# An antibody Fv against a bacterial single-stranded DNA-binding protein

The target was the SSB domain of the single-stranded DNA-binding protein from Xanthomonas axonopodis pv. citri. Its site comprised a helix bearing charged and hydrophobic side chains, together with neighboring strands and loops.

Target sequence: INKVILVGNLGNDPDTKYTQAGMAITRVSLATTSMRKDRDGNNQERTEWHRVVFFGKLGEIAGEYLRKGSQVYVEGELRYDKYTGQDGVEKYSTDIVANEMQMLG

Starting Fv: VH: QITLKESGPTLVKPTQTLTLTCTFSGFSLSTSSGLVSWIRQPPGKALEWLALIYGKVIKFNNPSLKSRLTVTKDTSKNQVVLTMTNMDPVDTATYYCARERLRRGLGYWGQGTLVTVSS VL: DIQMTQSPSSLSTSVGDRVTITCRASQGIYRYLAWYQQKPGKAPKLLIYEASTLQSGVASRFSGSGSGTDFTFTISSLQPEDVATYFCQQDVSTTWTFGQGTKLEIK

In silico complex, binder last:
Amino acid sequence: INKVILVGNLGNDPDTKYTQAGMAITRVSLATTSMRKDRDGNNQERTEWHRVVFFGKLGEIAGEYLRKGSQVYVEGELRYDKYTGQDGVEKYSTDIVANEMQMLG
Amino acid sequence: QITLKESGPTLVKPTQTLTLTCTFSGFSLSTSSGLVSWIRQPPGKALEWLALIYGKVIKFNNPSLKSRLTVTKDTSKNQVVLTMTNMDPVDTATYYCARERLRRGLGYWGQGTLVTVSS
Amino acid sequence: DIQMTQSPSSLSTSVGDRVTITCRASQGIYRYLAWYQQKPGKAPKLLIYEASTLQSGVASRFSGSGSGTDFTFTISSLQPEDVATYFCQQDVSTTWTFGQGTKLEIK
Repeated sequence: INKVILVGNLGNDPDTKYTQAGMAITRVSLATTSMRKDRDGNNQERTEWHRVVFFGKLGEIAGEYLRKGSQVYVEGELRYDKYTGQDGVEKYSTDIVANEMQMLG
Repeated sequence: QITLKESGPTLVKPTQTLTLTCTFSGFSLSTSSGLVSWIRQPPGKALEWLALIYGKVIKFNNPSLKSRLTVTKDTSKNQVVLTMTNMDPVDTATYYCARERLRRGLGYWGQGTLVTVSS
Repeated sequence: DIQMTQSPSSLSTSVGDRVTITCRASQGIYRYLAWYQQKPGKAPKLLIYEASTLQSGVASRFSGSGSGTDFTFTISSLQPEDVATYFCQQDVSTTWTFGQGTKLEIK
């Protein structure tokens, strides 16, 4: 099973592009924040940033309706890629390919 | 078990406004995911998508009919409502509401209601 | 709009025969394609989504394949209850479009 479920807020306006055939691809950065106590009992806030991509119909919906700060529920799956950066160094990326989205708030 | 049922008038005169209601059982419109669409089928012709509502605020209308269509959701009654203005005899069709989980096709359909537009 | 063209428009064949229906999109739709069955006086019934995934509760004699612009729907062995009209539908865009349908009859 490869499943991701997130509730978080967009860090940027959606970036929507289209394939040669006209299919929408919308990318967002989604923040999730959690609280943990440190060893001294103080609350520590930790924010994780997730790269989320929406294809096709869901890409059109996300591109039209989401904006920076939007709170969303997302279901999707992890996709890992390896590529060579402009500096010649191998780099890794993790994307969440969304298959469901709900606007919250 | 999710069920959908269309209700509204079966005969409408030209220029009148049609209001159709889709009533859901087996899930709540206020809390569930999914996309609800209105689709019509003129006698002997292909299906034509009219409008959709998704979640609380997301709405799309068929561009060819955009100014004539309004889709709304009444969560207190668990209903989705289609309003279509300025009806014409060419709008005679069976009207369906249907629901999909995204990219999984329209798996739930109402039985349909035939709307005849004539003087 | 993305136009969906089905072939053939009608088909008459015998119980037990293999049935093949094709659907062509006017532009690439990846694999976001659904197939529906509709009997007279009834709402459409979803058979296949994402080109090849069989909907729960649908008989295994139904199948689909394809990607891009060209898609195929197959009934491996036609049964009497399969008499219906079959439609494809692109699901790549919020502006859904349907094929004109293929009417299937038994001789």

Residues are numbered sequentially along each chain. Those marked VH or VL belong to the antibody, and all others to the target.

At the outset, VL CDR3 met K57, E60 and I61 on the helix and reached across to M23. VH CDR2 lay against I61, E64, Y65, M101 and M103, while VH CDR3 engaged K57, L58, A98 and E100. All structures and shifts in binding described here came from computation, not experiment. Each candidate was built from, and compared with, the best design so far, called the incumbent.

## 1. VL T94V

The replacement VL T94V was predicted to boost binding slightly, and this candidate became the incumbent. Valine gave up threonine's side-chain hydrogen bond to E60, but kept the backbone bond and the contacts with K57 and I61. A methyl group may have suited those nonpolar surfaces better than a hydroxyl.

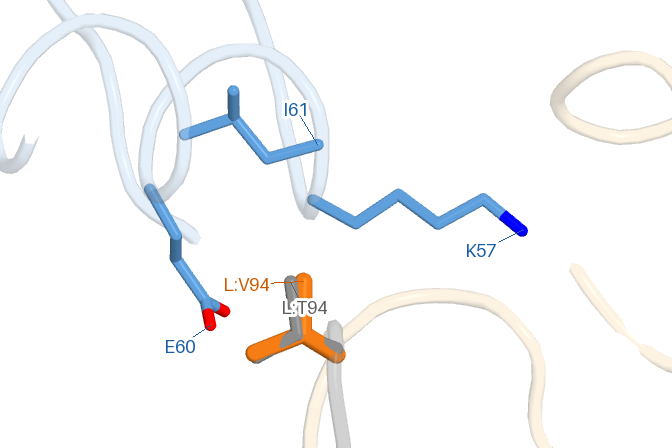
VL T94V beside K57, E60 and I61, with the old side chain gray, the new one orange and target residues blue. Here and below, any dashes link polar atoms that lie close in one sampled model; the text follows the consensus of the predictions, so the two can differ.

## 2. VL S93R

With VL S93R, predicted affinity stayed about level, and the incumbent stood. Arginine lay against E60 and replaced serine's hydrogen bond with a salt bridge. The cost of desolvating and ordering a long, charged side chain may have offset the attraction.

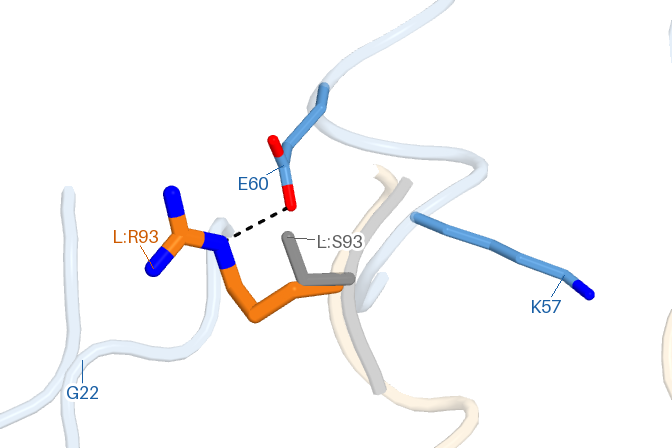
VL S93R with G22, K57 and E60.

## 3. VL V92A

VL V92A probably lowered predicted affinity and was set aside. The backbone hydrogen bond with K57 survived, but alanine no longer reached M23, and VL Y30 also lost contact with that methionine. This suggested that covering M23 was useful.

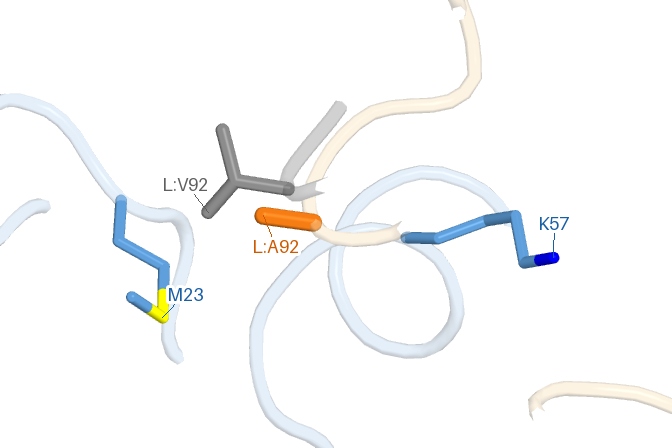
VL V92A near M23 and K57.

## 4. VL W96Q

Predicted affinity rose with VL W96Q, which was carried forward. Tryptophan had only grazed K57 in the incumbent, and glutamine did the same, so the contacts did not explain the gain.

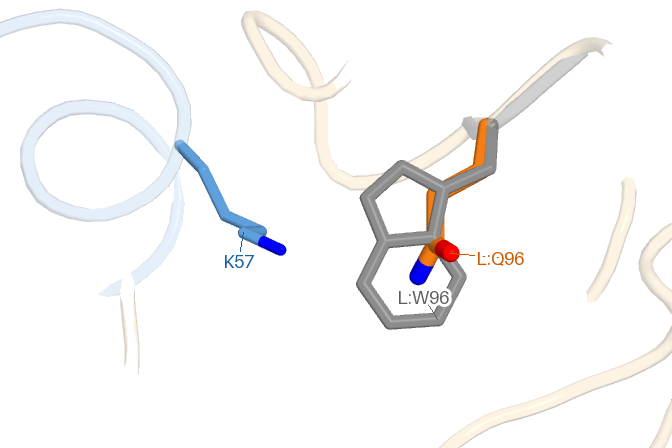
VL W96Q beside K57.

## 5. VL V94Y

VL V94Y was predicted to be deleterious, so valine stayed. Tyrosine preserved the contacts with K57 and E60 but lost the one with I61. Its large ring may have been unable to settle against the helix as the compact valine had.

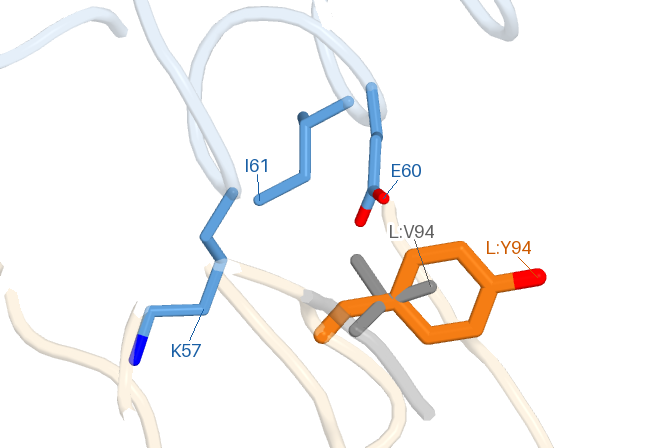
VL V94Y with K57, E60 and I61.

## 6. VL V92E

The candidate bearing VL V92E fell in predicted affinity and was dropped. Glutamate kept both the M23 contact and the backbone bond with K57, so no lost contact accounted for the decline. Placing a carboxylate against a hydrophobic methionine plausibly carried a desolvation penalty.

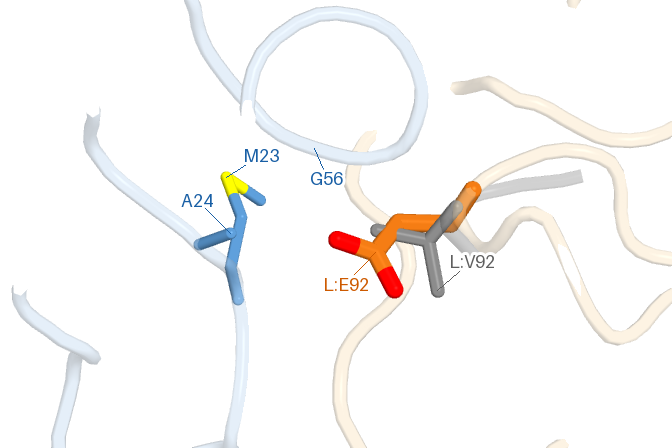
VL V92E among M23, A24 and G56.

## 7. VL D91S/V92A

Together, VL D91S/V92A were predicted to diminish binding, and neither was retained. Serine forfeited the salt bridge to K57, while alanine again lost touch with M23. The earlier alanine candidate cast suspicion on VL V92A, but this pair could not apportion the loss.

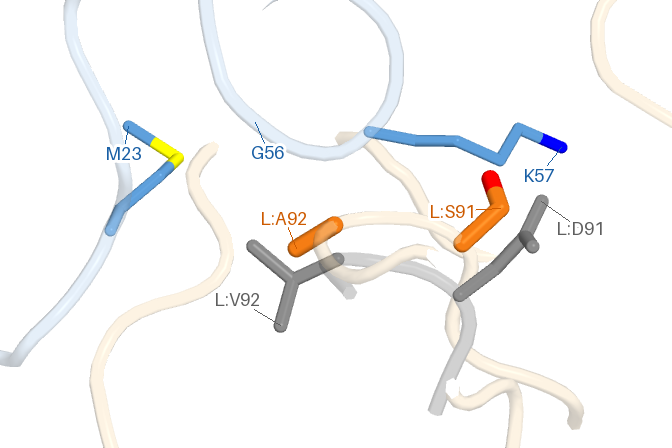
VL D91S/V92A with M23, G56 and K57.

## 8. VH R103D

Predicted affinity fell with VH R103D, leaving the incumbent in place. Arginine had hydrogen-bonded to N99, whereas aspartate merely brushed F55 and K57. Elsewhere, VH R101 gained a salt bridge to E75 but approached the like-charged K3. Shorter reach, reversed charge or both may have been responsible.

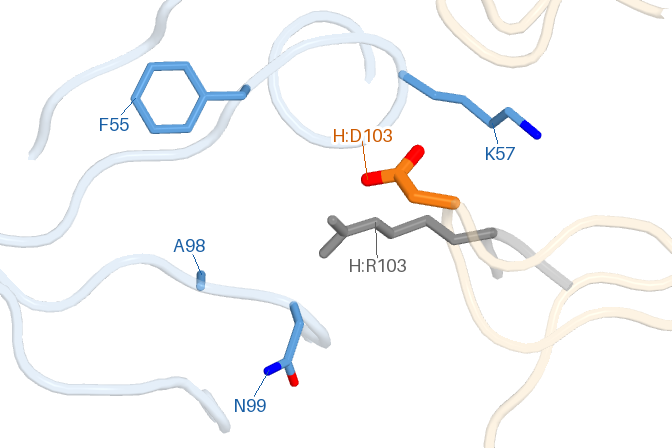
VH R103D with F55, K57, A98 and N99.

## 9. VH S33G/VL S93R

The pair VH S33G/VL S93R was predicted to be beneficial and gave the next incumbent. Glycine largely relinquished serine's contact with Q102, and arginine rested against E60 where serine had made a hydrogen bond. These contacts offered no clear explanation. VL S93R alone had appeared neutral in an earlier incumbent, hinting at a role for glycine's backbone freedom, but VH S33G was never tried separately.

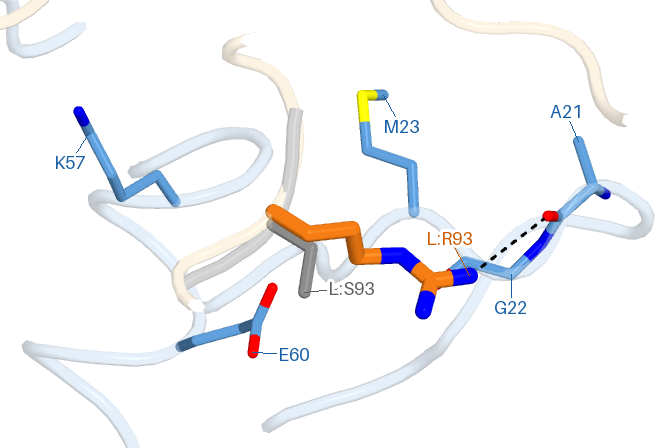
VL S93R with A21, G22, M23, K57 and E60.

## 10. VL D91S

On its own, VL D91S was predicted to be neutral and was not adopted. The salt bridge to K57 disappeared, while hydrogen bonds formed from VH S32 to Q102, VL Q27 to the A21 backbone and VL Y30 to T19. Either these compensated, or the bridge contributed little net energy.

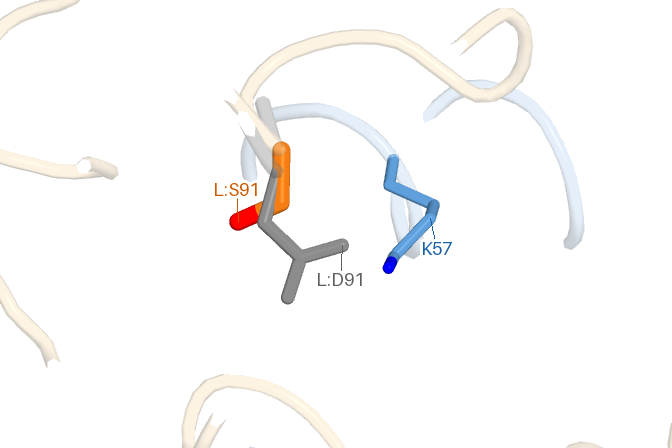
VL D91S beside K57.

## 11. VH F60Y

A slight rise in predicted affinity followed VH F60Y, which entered the incumbent. Tyrosine retained the ring's contacts with I61, E64 and Y65 and added a hydrogen bond to E64. The gain plausibly came from engaging a polar partner without sacrificing existing packing.

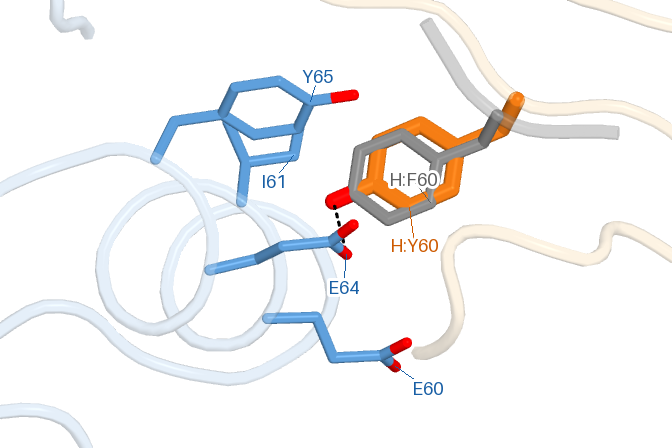
VH F60Y against E60, I61, E64 and Y65.

## 12. VL D91S

Repeated in the updated incumbent, VL D91S left predicted binding essentially unchanged, and aspartate stayed. The K57 salt bridge was lost again, as were those from VH R101 to E75 and E100, while VL Y30 gained contacts with T19 and M23. These ion pairs thus seemed replaceable.

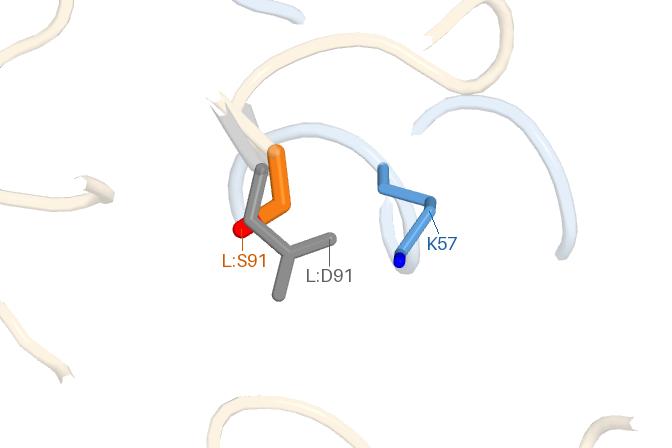
VL D91S and the neighboring K57.

## 13. VL V92I

VL V92I made no appreciable difference to predicted affinity and was not kept. Like valine, isoleucine touched M23 and held the backbone bond with K57. The position apparently accommodated an extra carbon without profiting from it.

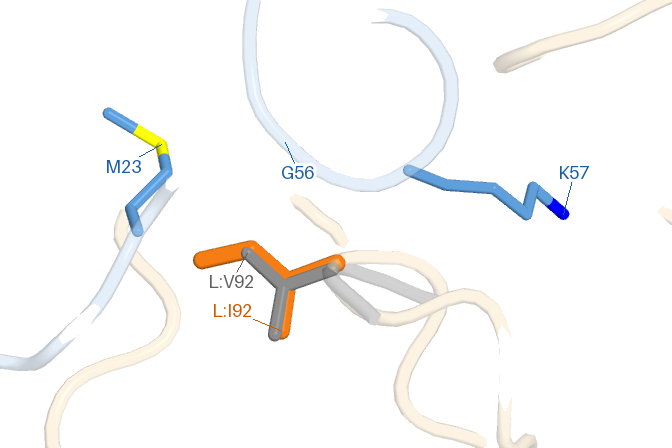
VL V92I with M23, G56 and K57.

## 14. VL Q27M

The prediction for VL Q27M was neutral, and the incumbent remained. Glutamine and methionine each made only glancing contact with A21, consistent with a rim position where side-chain chemistry mattered little.

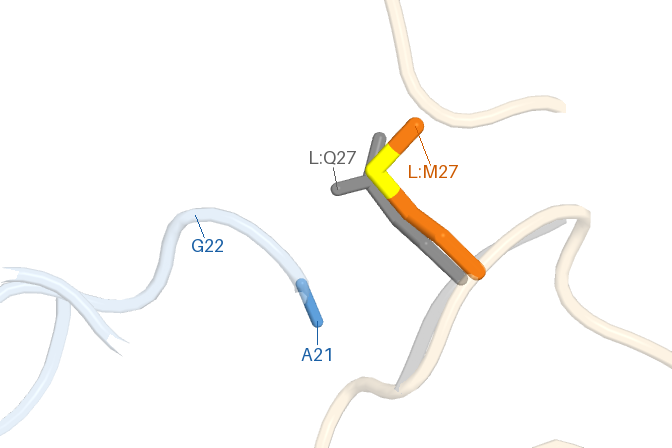
VL Q27M near A21 and G22.

## 15. VH Y54V

VH Y54V was predicted to diminish binding sharply and was discarded. Tyrosine had lain against M101 and hydrogen-bonded to its backbone, whereas valine met I61 and Y65 instead. VH I58 also lost I61 and M103, and VH K59 lost its backbone bond to Y65. The tyrosine therefore appeared to position the whole loop.

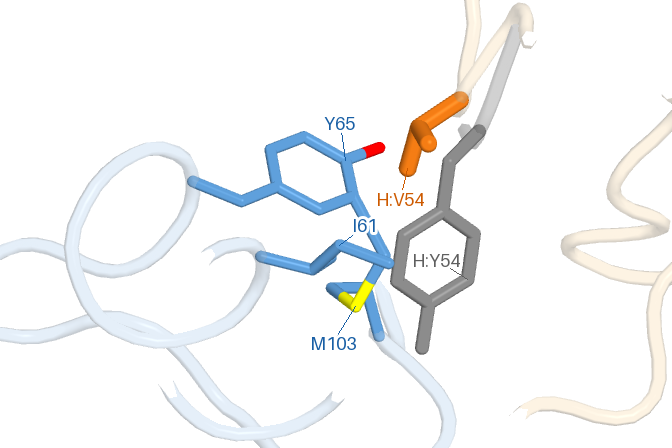
VH Y54V with I61, Y65 and M103, the old binder superimposed on the new pose.

## 16. VL V92I/V94R

With VL V92I/V94R, predicted affinity fell, and the incumbent held. Isoleucine preserved valine's contacts, and arginine added salt bridges to E60 and E64. However, VH Y60 lost its contacts with I61 and E64, including the hydrogen bond. Since VL V92I alone had appeared neutral, arginine was the likelier cause, perhaps competing with VH Y60 for the same stretch of helix.

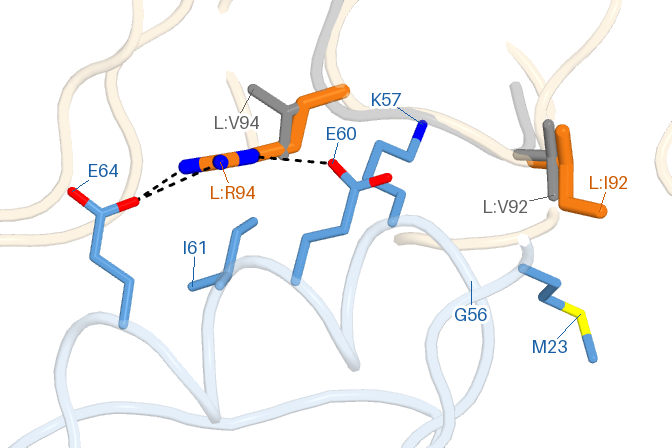
VL V92I/V94R with M23, G56, K57, E60, I61 and E64.

## The resulting design and what the target favored

Candidate 11 was the best overall, carrying VH S33G/F60Y and VL S93R/T94V/W96Q. Its predicted binding was far better than that of the starting Fv, although the modelled interface carried only moderate confidence.

Final Fv: VH: QITLKESGPTLVKPTQTLTLTCTFSGFSLSTSGGLVSWIRQPPGKALEWLALIYGKVIKYNNPSLKSRLTVTKDTSKNQVVLTMTNMDPVDTATYYCARERLRRGLGYWGQGTLVTVSS VL: DIQMTQSPSSLSTSVGDRVTITCRASQGIYRYLAWYQQKPGKAPKLLIYEASTLQSGVASRFSGSGSGTDFTFTISSLQPEDVATYFCQQDVRVTQTFGQGTKLEIK

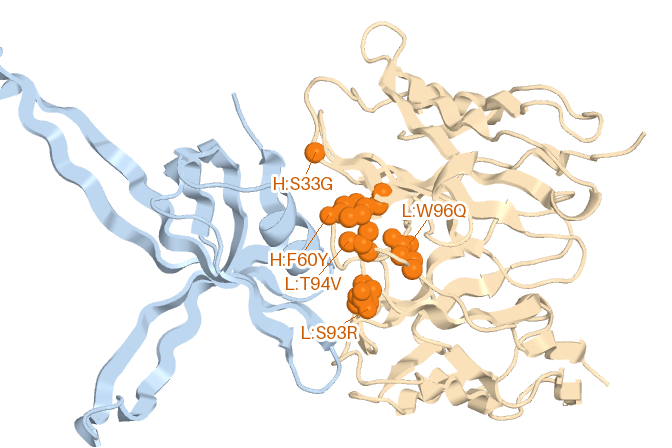
The final complex, with the target pale blue, the binder pale orange and side chains that differ from the start as orange spheres.

In VH, the predictions favored a CDR2 spanning helix and strand: VH Y54 against M101, the hydrophobic VH I58 among I61, Y65 and M103, and VH Y60 offering a hydroxyl to E64. Near A98 and N99, the long hydrogen-bond donor VH R103 was preferred to aspartate.

In VL, they favored branched aliphatic side chains: valine or isoleucine at VL 92 over M23, and valine at VL 94 against K57, E60 and I61. Glutamine was preferred to tryptophan at VL 96, and VH G33 with VL R93 helped as a pair, in both cases for unclear reasons. VH E100 and VL D91 paired with K57, though serine could substitute for the latter.

The predictions argued most strongly against shrinking VH Y54 to valine. They also disfavored glutamate and probably alanine at VL 92, and bulky tyrosine or arginine at VL 94. On this surface, preserving close hydrophobic fit appeared to count for more than adding salt bridges.